Side-chain swaps in a minibinder against CowN

A leucine on the face of a helix, flanked by an aspartate, a histidine and an alanine, marks the site studied here on the N(2)-fixation sustaining protein CowN from Halorhodospira. All structures and outcomes below come from a structural model and are plausible predictions that no experiment has checked.

Target sequence: MATADHEATGLDCDHAIRRLLRRIDAHIADEPRDSPVRRYLERELGGREGTEADTRLVVHAQINVVRELFERRSDADGLRLLSNIERECC

Starting binder, 88 residues: MSVEEEAREVIELILRRVERLHREEGVSREMAEEIARLLRELPPGAFDEGDLRRLRLLRQVARQGPRGIRYLRKAARRLLRRVRAAAA

The binder meets the target mainly through helix 3, helix 4 and the loop between them. Its Arg54, Leu57, Leu58 and Tyr71 gather around that leucine, target Leu57. Each trial is compared with the reference, the best design so far.

Trial 1 puts valine in place of Gly50, methionine in place of Gln64 and glutamine in place of Arg67 in the binder. Gly50 has no steady contact, Gln64 hydrogen-bonds to the backbone of target Ala61, and Arg67 pairs with target Glu86 near target Arg67. The variant ranks worse. No reliable pose emerges; lost polar contacts may be responsible, but the swaps cannot be separated.

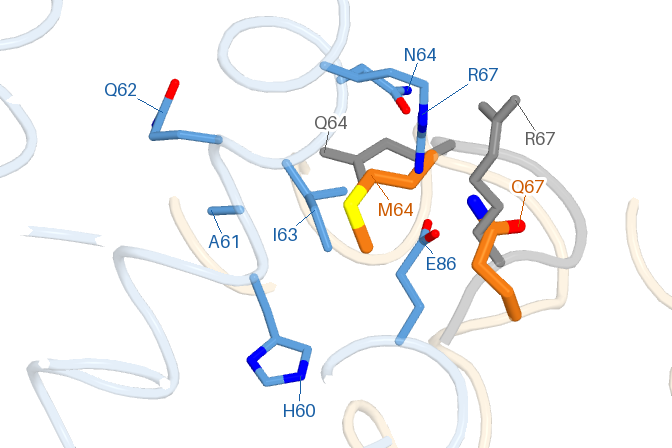
Methionine in place of Gln64 and glutamine in place of Arg67 near target Ala61, Arg67 and Glu86, with old side chains gray, new ones orange and target residues blue. Each close-up shows one of several predicted models, with close polar atoms joined by dashes; the text follows the consensus of the predictions, so the two can differ.

Trial 2 introduces glutamate in place of Gln60, leucine in place of Arg67 and lysine in place of Arg70. Binder Gln60 rests on target Ala61 and hydrogen-bonds to its backbone, Arg67 pairs with target Glu86, and Arg70 grazes target Cys90. Together the swaps are predicted to diminish binding. The binder's placement becomes uncertain, perhaps partly because leucine cannot keep the salt bridge.

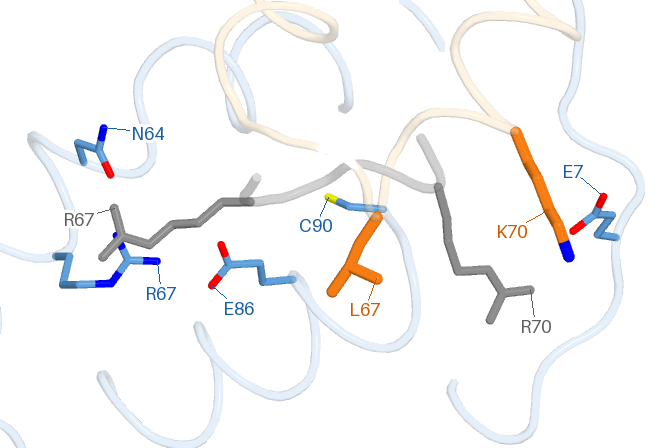
Leucine in place of Arg67 and lysine in place of Arg70, overlaid on the earlier pose near target Glu86 and Cys90.

Trial 3 combines phenylalanine in place of Val61, tyrosine in place of Gly68 and proline in place of Tyr71. Val61 touches target His60 and Ala61, the loop's Gly68 has no steady partner, and Tyr71 lies against target Leu57, His60 and Cys90. The modelled interface deteriorates, leaving no dependable pose. Added bulk or a proline disrupting helix 4 could each explain this.

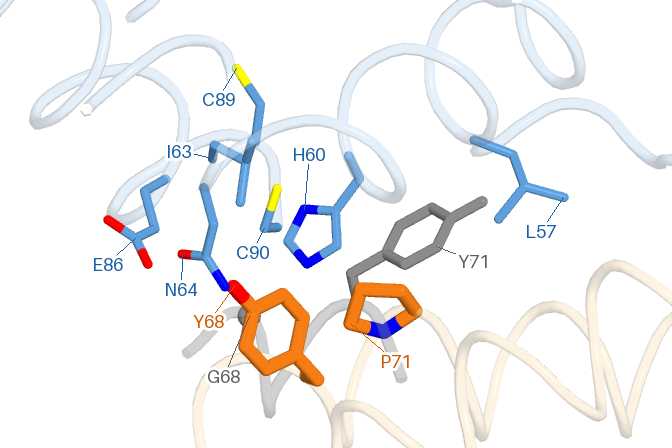
Proline in place of Tyr71 and tyrosine in place of Gly68, overlaid on the earlier pose near target Leu57, His60 and Cys90.

Trial 4 tests only methionine in place of Gln64, the helix 3 residue bonded to the backbone of target Ala61. The swap is predicted to be neutral and is not kept. Methionine merely brushes target His60 and Ile63, so that hydrogen bond seems dispensable here.

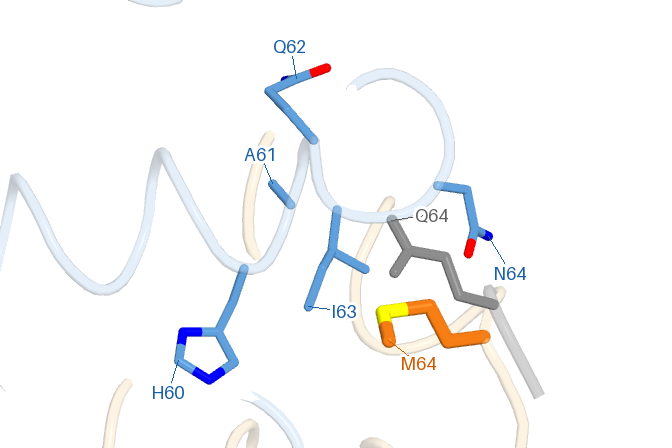
Methionine in place of Gln64, beside target His60, Ala61 and Ile63.

Trial 5 sets tryptophan in place of Tyr71, which reaches from helix 4 to target Leu57, His60 and Cys90. The design ranks about the same, and tyrosine stays. Tryptophan keeps those contacts, adds target Arg56 and hydrogen-bonds to target His60, suggesting that either ring covers this patch adequately.

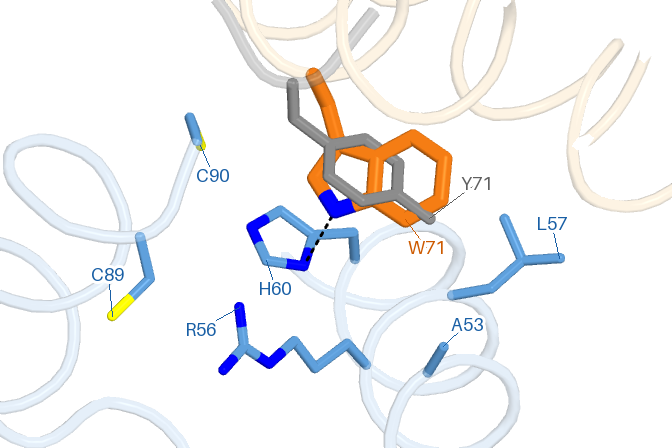
Tryptophan in place of Tyr71, with target Arg56, Leu57, His60 and Cys90.

In trial 6, lysine stands in place of Arg82, a helix 4 residue without steady target contact. Predicted binding is essentially unchanged, and the reference stands. Lysine also stays clear of the target and preserves the charge, which probably explains the indifference.

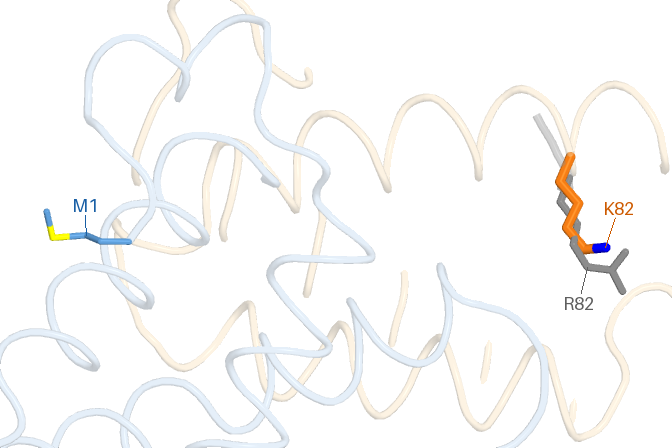
Lysine in place of Arg82, with target Met1.

Trial 7 puts alanine in place of Arg54, alanine in place of Leu57 and histidine in place of Arg67 in the binder. The arginines pair with target Asp54 and Glu86, respectively, while the leucine nestles against target Leu57, Val58 and Ala61. This combination is expected to reduce affinity. No convincing complex forms, plausibly because charge pairing and nonpolar packing are removed together.

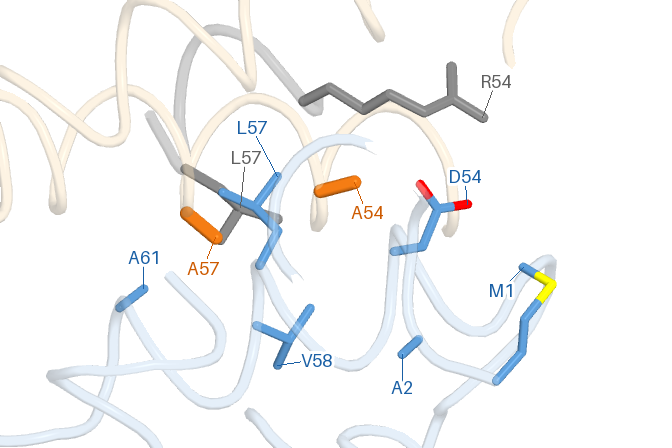
Alanine in place of binder Arg54 and Leu57, facing target Asp54, Leu57, Val58 and Ala61.

Trial 8 tries tryptophan in place of Arg70, which lightly touches target Cys90 from helix 4. The ranking hardly moves, so the swap is dropped. Tryptophan finds no lasting contact, suggesting that this position contributes little at this stage.

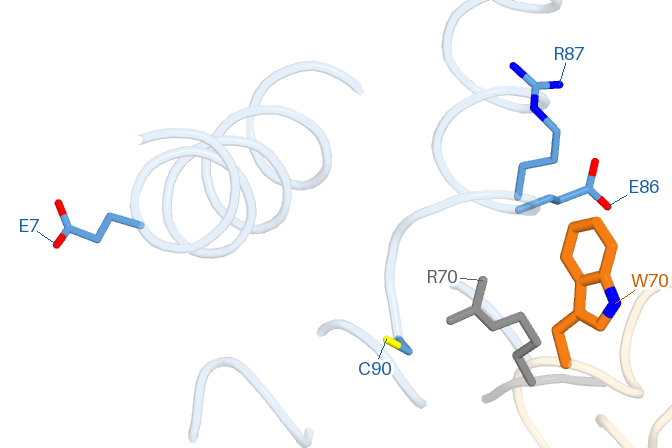
Tryptophan in place of Arg70, with target Glu86, Arg87 and Cys90.

Trial 9 has proline in place of Leu58, which leans on target Leu57. The swap is predicted to be deleterious, and the pose is unresolved. Proline lacks the backbone hydrogen that a helix uses for bonding, so it may distort helix 3.

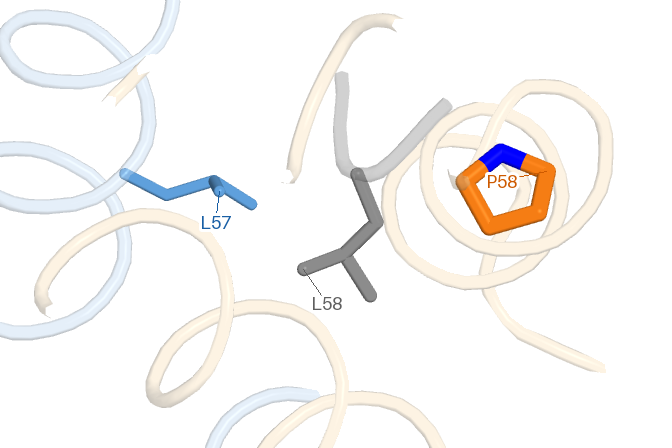
Proline in place of Leu58, overlaid on the earlier pose beside target Leu57.

Trial 10 introduces glutamate in place of Arg54, the helix 3 residue that forms a salt bridge with target Asp54 and touches target Leu57. The design ranks worse. It has no settled pose, likely because an attraction to the aspartate becomes a repulsion.

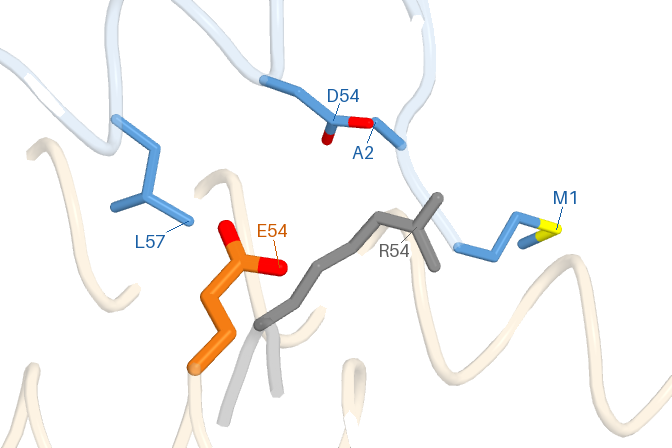
Glutamate in place of Arg54, overlaid on the earlier pose near target Asp54 and Leu57.

Trial 11 puts tyrosine in place of Val61, which sits on helix 3 against target His60 and Ala61. This swap is predicted to diminish binding. The binder cannot be placed reliably, and the ring is probably too large for the space valine fills.

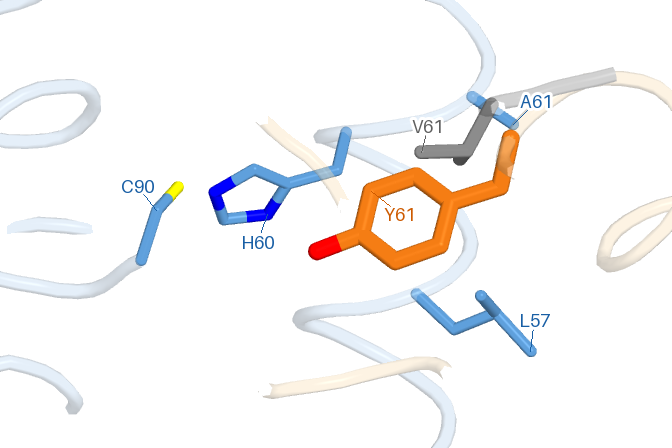
Tyrosine in place of Val61, with target Leu57, His60 and Ala61.

Trial 12 brings valine in place of Arg54, isoleucine in place of Gln60 and threonine in place of Gln64. The arginine pairs with target Asp54, and both glutamines bond to the backbone of target Ala61. The modelled interface deteriorates, with no trustworthy pose. Lost polar contacts may contribute, as may the weaker helix preference of beta-branched residues.

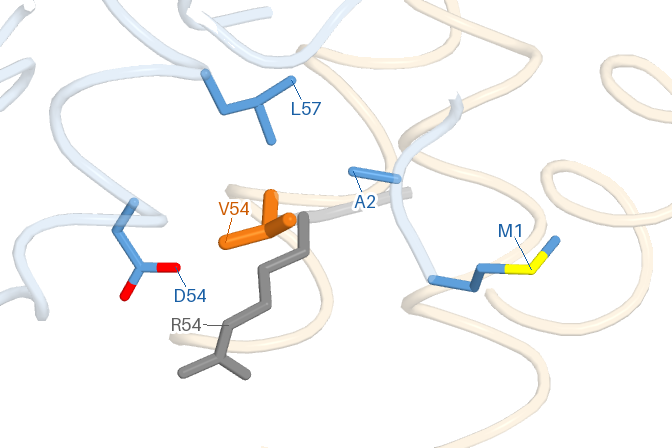
Valine in place of Arg54, near target Asp54 and Leu57.

Trial 13 combines proline in place of Gln60, phenylalanine in place of Val61 and phenylalanine in place of Tyr71. Between them, the old residues cover target Leu57, His60, Ala61 and Cys90. The set is expected to reduce affinity. No clear pose results; a kink in helix 3 or crowding at position 61 is plausible, though neither is isolated.

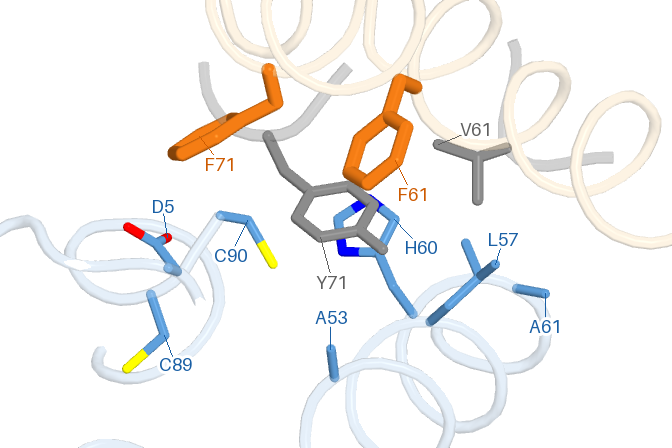
Phenylalanine in place of Tyr71 and Val61, overlaid on the earlier pose near target Leu57, His60 and Ala61.

Trial 14 tests only lysine in place of Arg70, which skims target Cys90. The predicted effect is neutral, and the starting design remains the reference. Lysine grazes target Arg87 instead, consistent with a tolerant position at the rim.

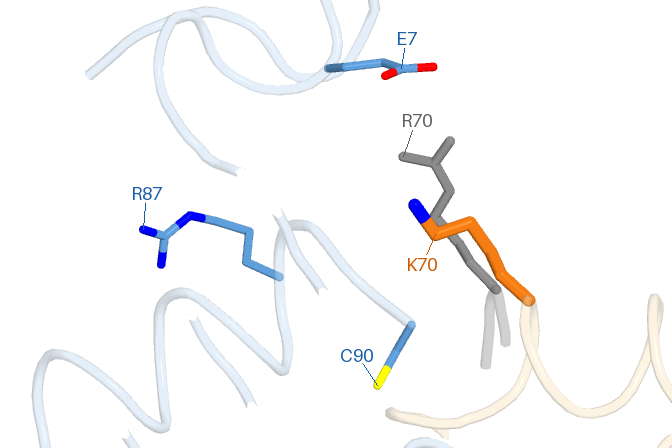
Lysine in place of Arg70, with target Arg87 and Cys90.

Trial 15 sets threonine in place of Ile14, a helix 1 residue with no steady target contact. The swap is predicted to boost binding greatly, and this design becomes the reference. Threonine does not engage the target either. Elsewhere, binder Gln64 gains hydrogen bonds to the backbone of target Ile63 and with target Asn64, while binder Leu58 leaves target Leu57. Altered packing among the binder's helices might shift its binding face, but the contacts do not establish the cause.

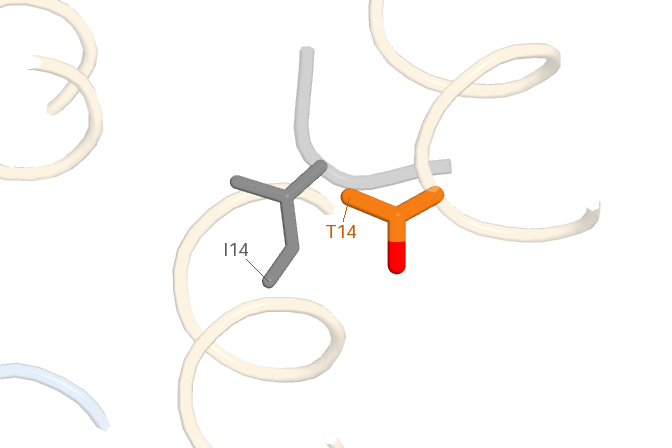
Threonine in place of Ile14, with the old binder overlaid on the new pose and no target residue near enough to draw.

Trial 16 adds tyrosine in place of binder Leu57, which fits against target Leu57, Val58 and Ala61. It ranks worse than the Thr14 reference and is discarded. Tyrosine keeps the same partners, and binder Arg53 gains a salt bridge with target Glu49, so the contacts do not explain the loss. Leucine may simply fit this nonpolar patch better.

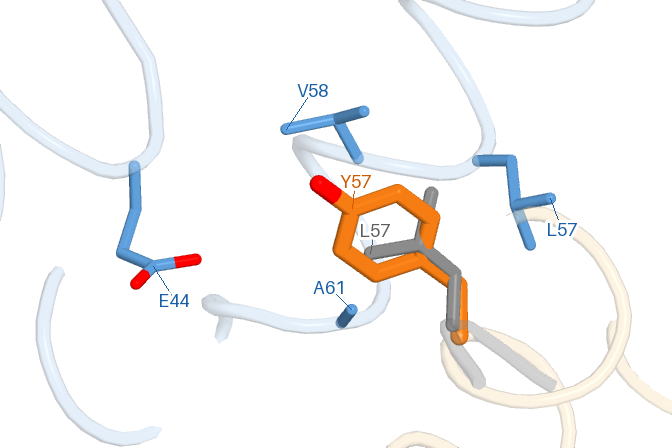
Tyrosine in place of binder Leu57, with target Leu57, Val58 and Ala61.

Trial 17 introduces tyrosine in place of His22, arginine in place of Pro43 and glutamine in place of Arg78. His22 in helix 1 and Pro43 in a loop lack steady contacts, whereas Arg78 in helix 4 touches target Ala53 and lies near target Arg56. The combination is predicted to be beneficial and is kept. None of the new residues holds a target contact. Binder Gln64 now rests against target Ile63 and adds a hydrogen bond to target Asn64, while losing those to the backbones of target His60 and Ile63. Binder Arg70 bonds to the backbone of target Arg87. Relief of repulsion from target Arg56 may help, but no single swap can be credited.

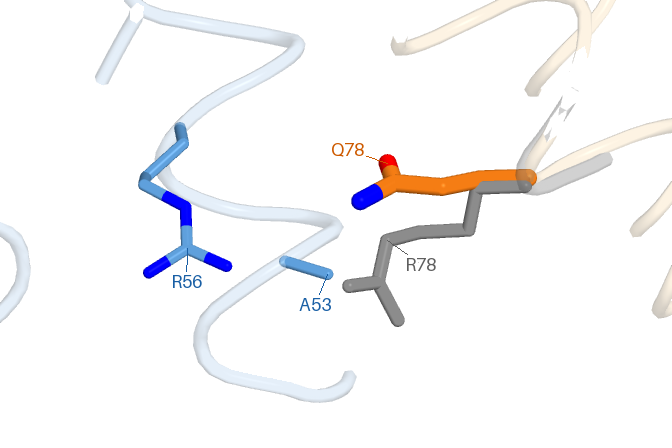
Glutamine in place of Arg78, with target Ala53 and Arg56.

The best design overall carries Thr14, Tyr22, Arg43 and Gln78. It ranks far better than the start, and its interface is predicted with confidence.

Final sequence: MSVEEEAREVIELTLRRVERLYREEGVSREMAEEIARLLRELRPGAFDEGDLRRLRLLRQVARQGPRGIRYLRKAARQLLRRVRAAAA

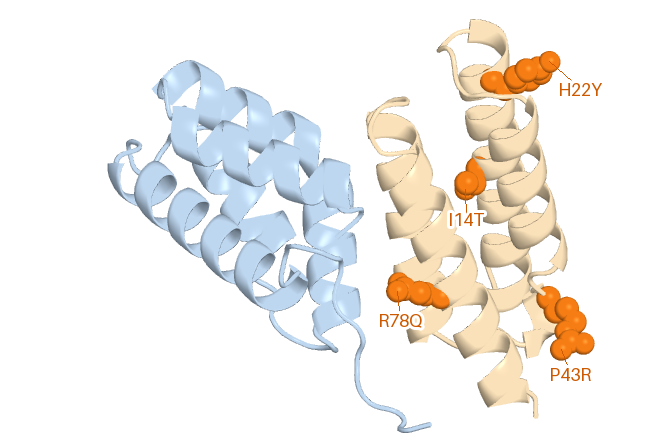
The whole final complex, with the target pale blue, the binder pale orange and side chains that differ from the start as orange spheres.

Against this target, the predictions favor an intact helix 3 with a positive side chain at binder position 54 facing target Asp54, leucine at 57 against target Leu57 and Val58, and a compact nonpolar residue at 61 against target His60 and Ala61. Tyrosine or tryptophan at 71 suits target Leu57, His60 and Cys90. In the final model, Gln60 covers target Ala61, Gln64 hydrogen-bonds with target Ala61 and Asn64, and Arg70 and Lys74 reach the backbones of target Arg87 and Cys89. Positions 64 and 70 nevertheless tolerate swaps in the starting design, and binder Gln60 and Arg67 are never tested alone.

The predictions disfavor negative charge at 54, large rings at 57 or 61, proline in the contacting helices and possibly positive charge near target Arg56. They also favor looking beyond the interface, since the largest modelled gain comes from a residue with no steady target contact.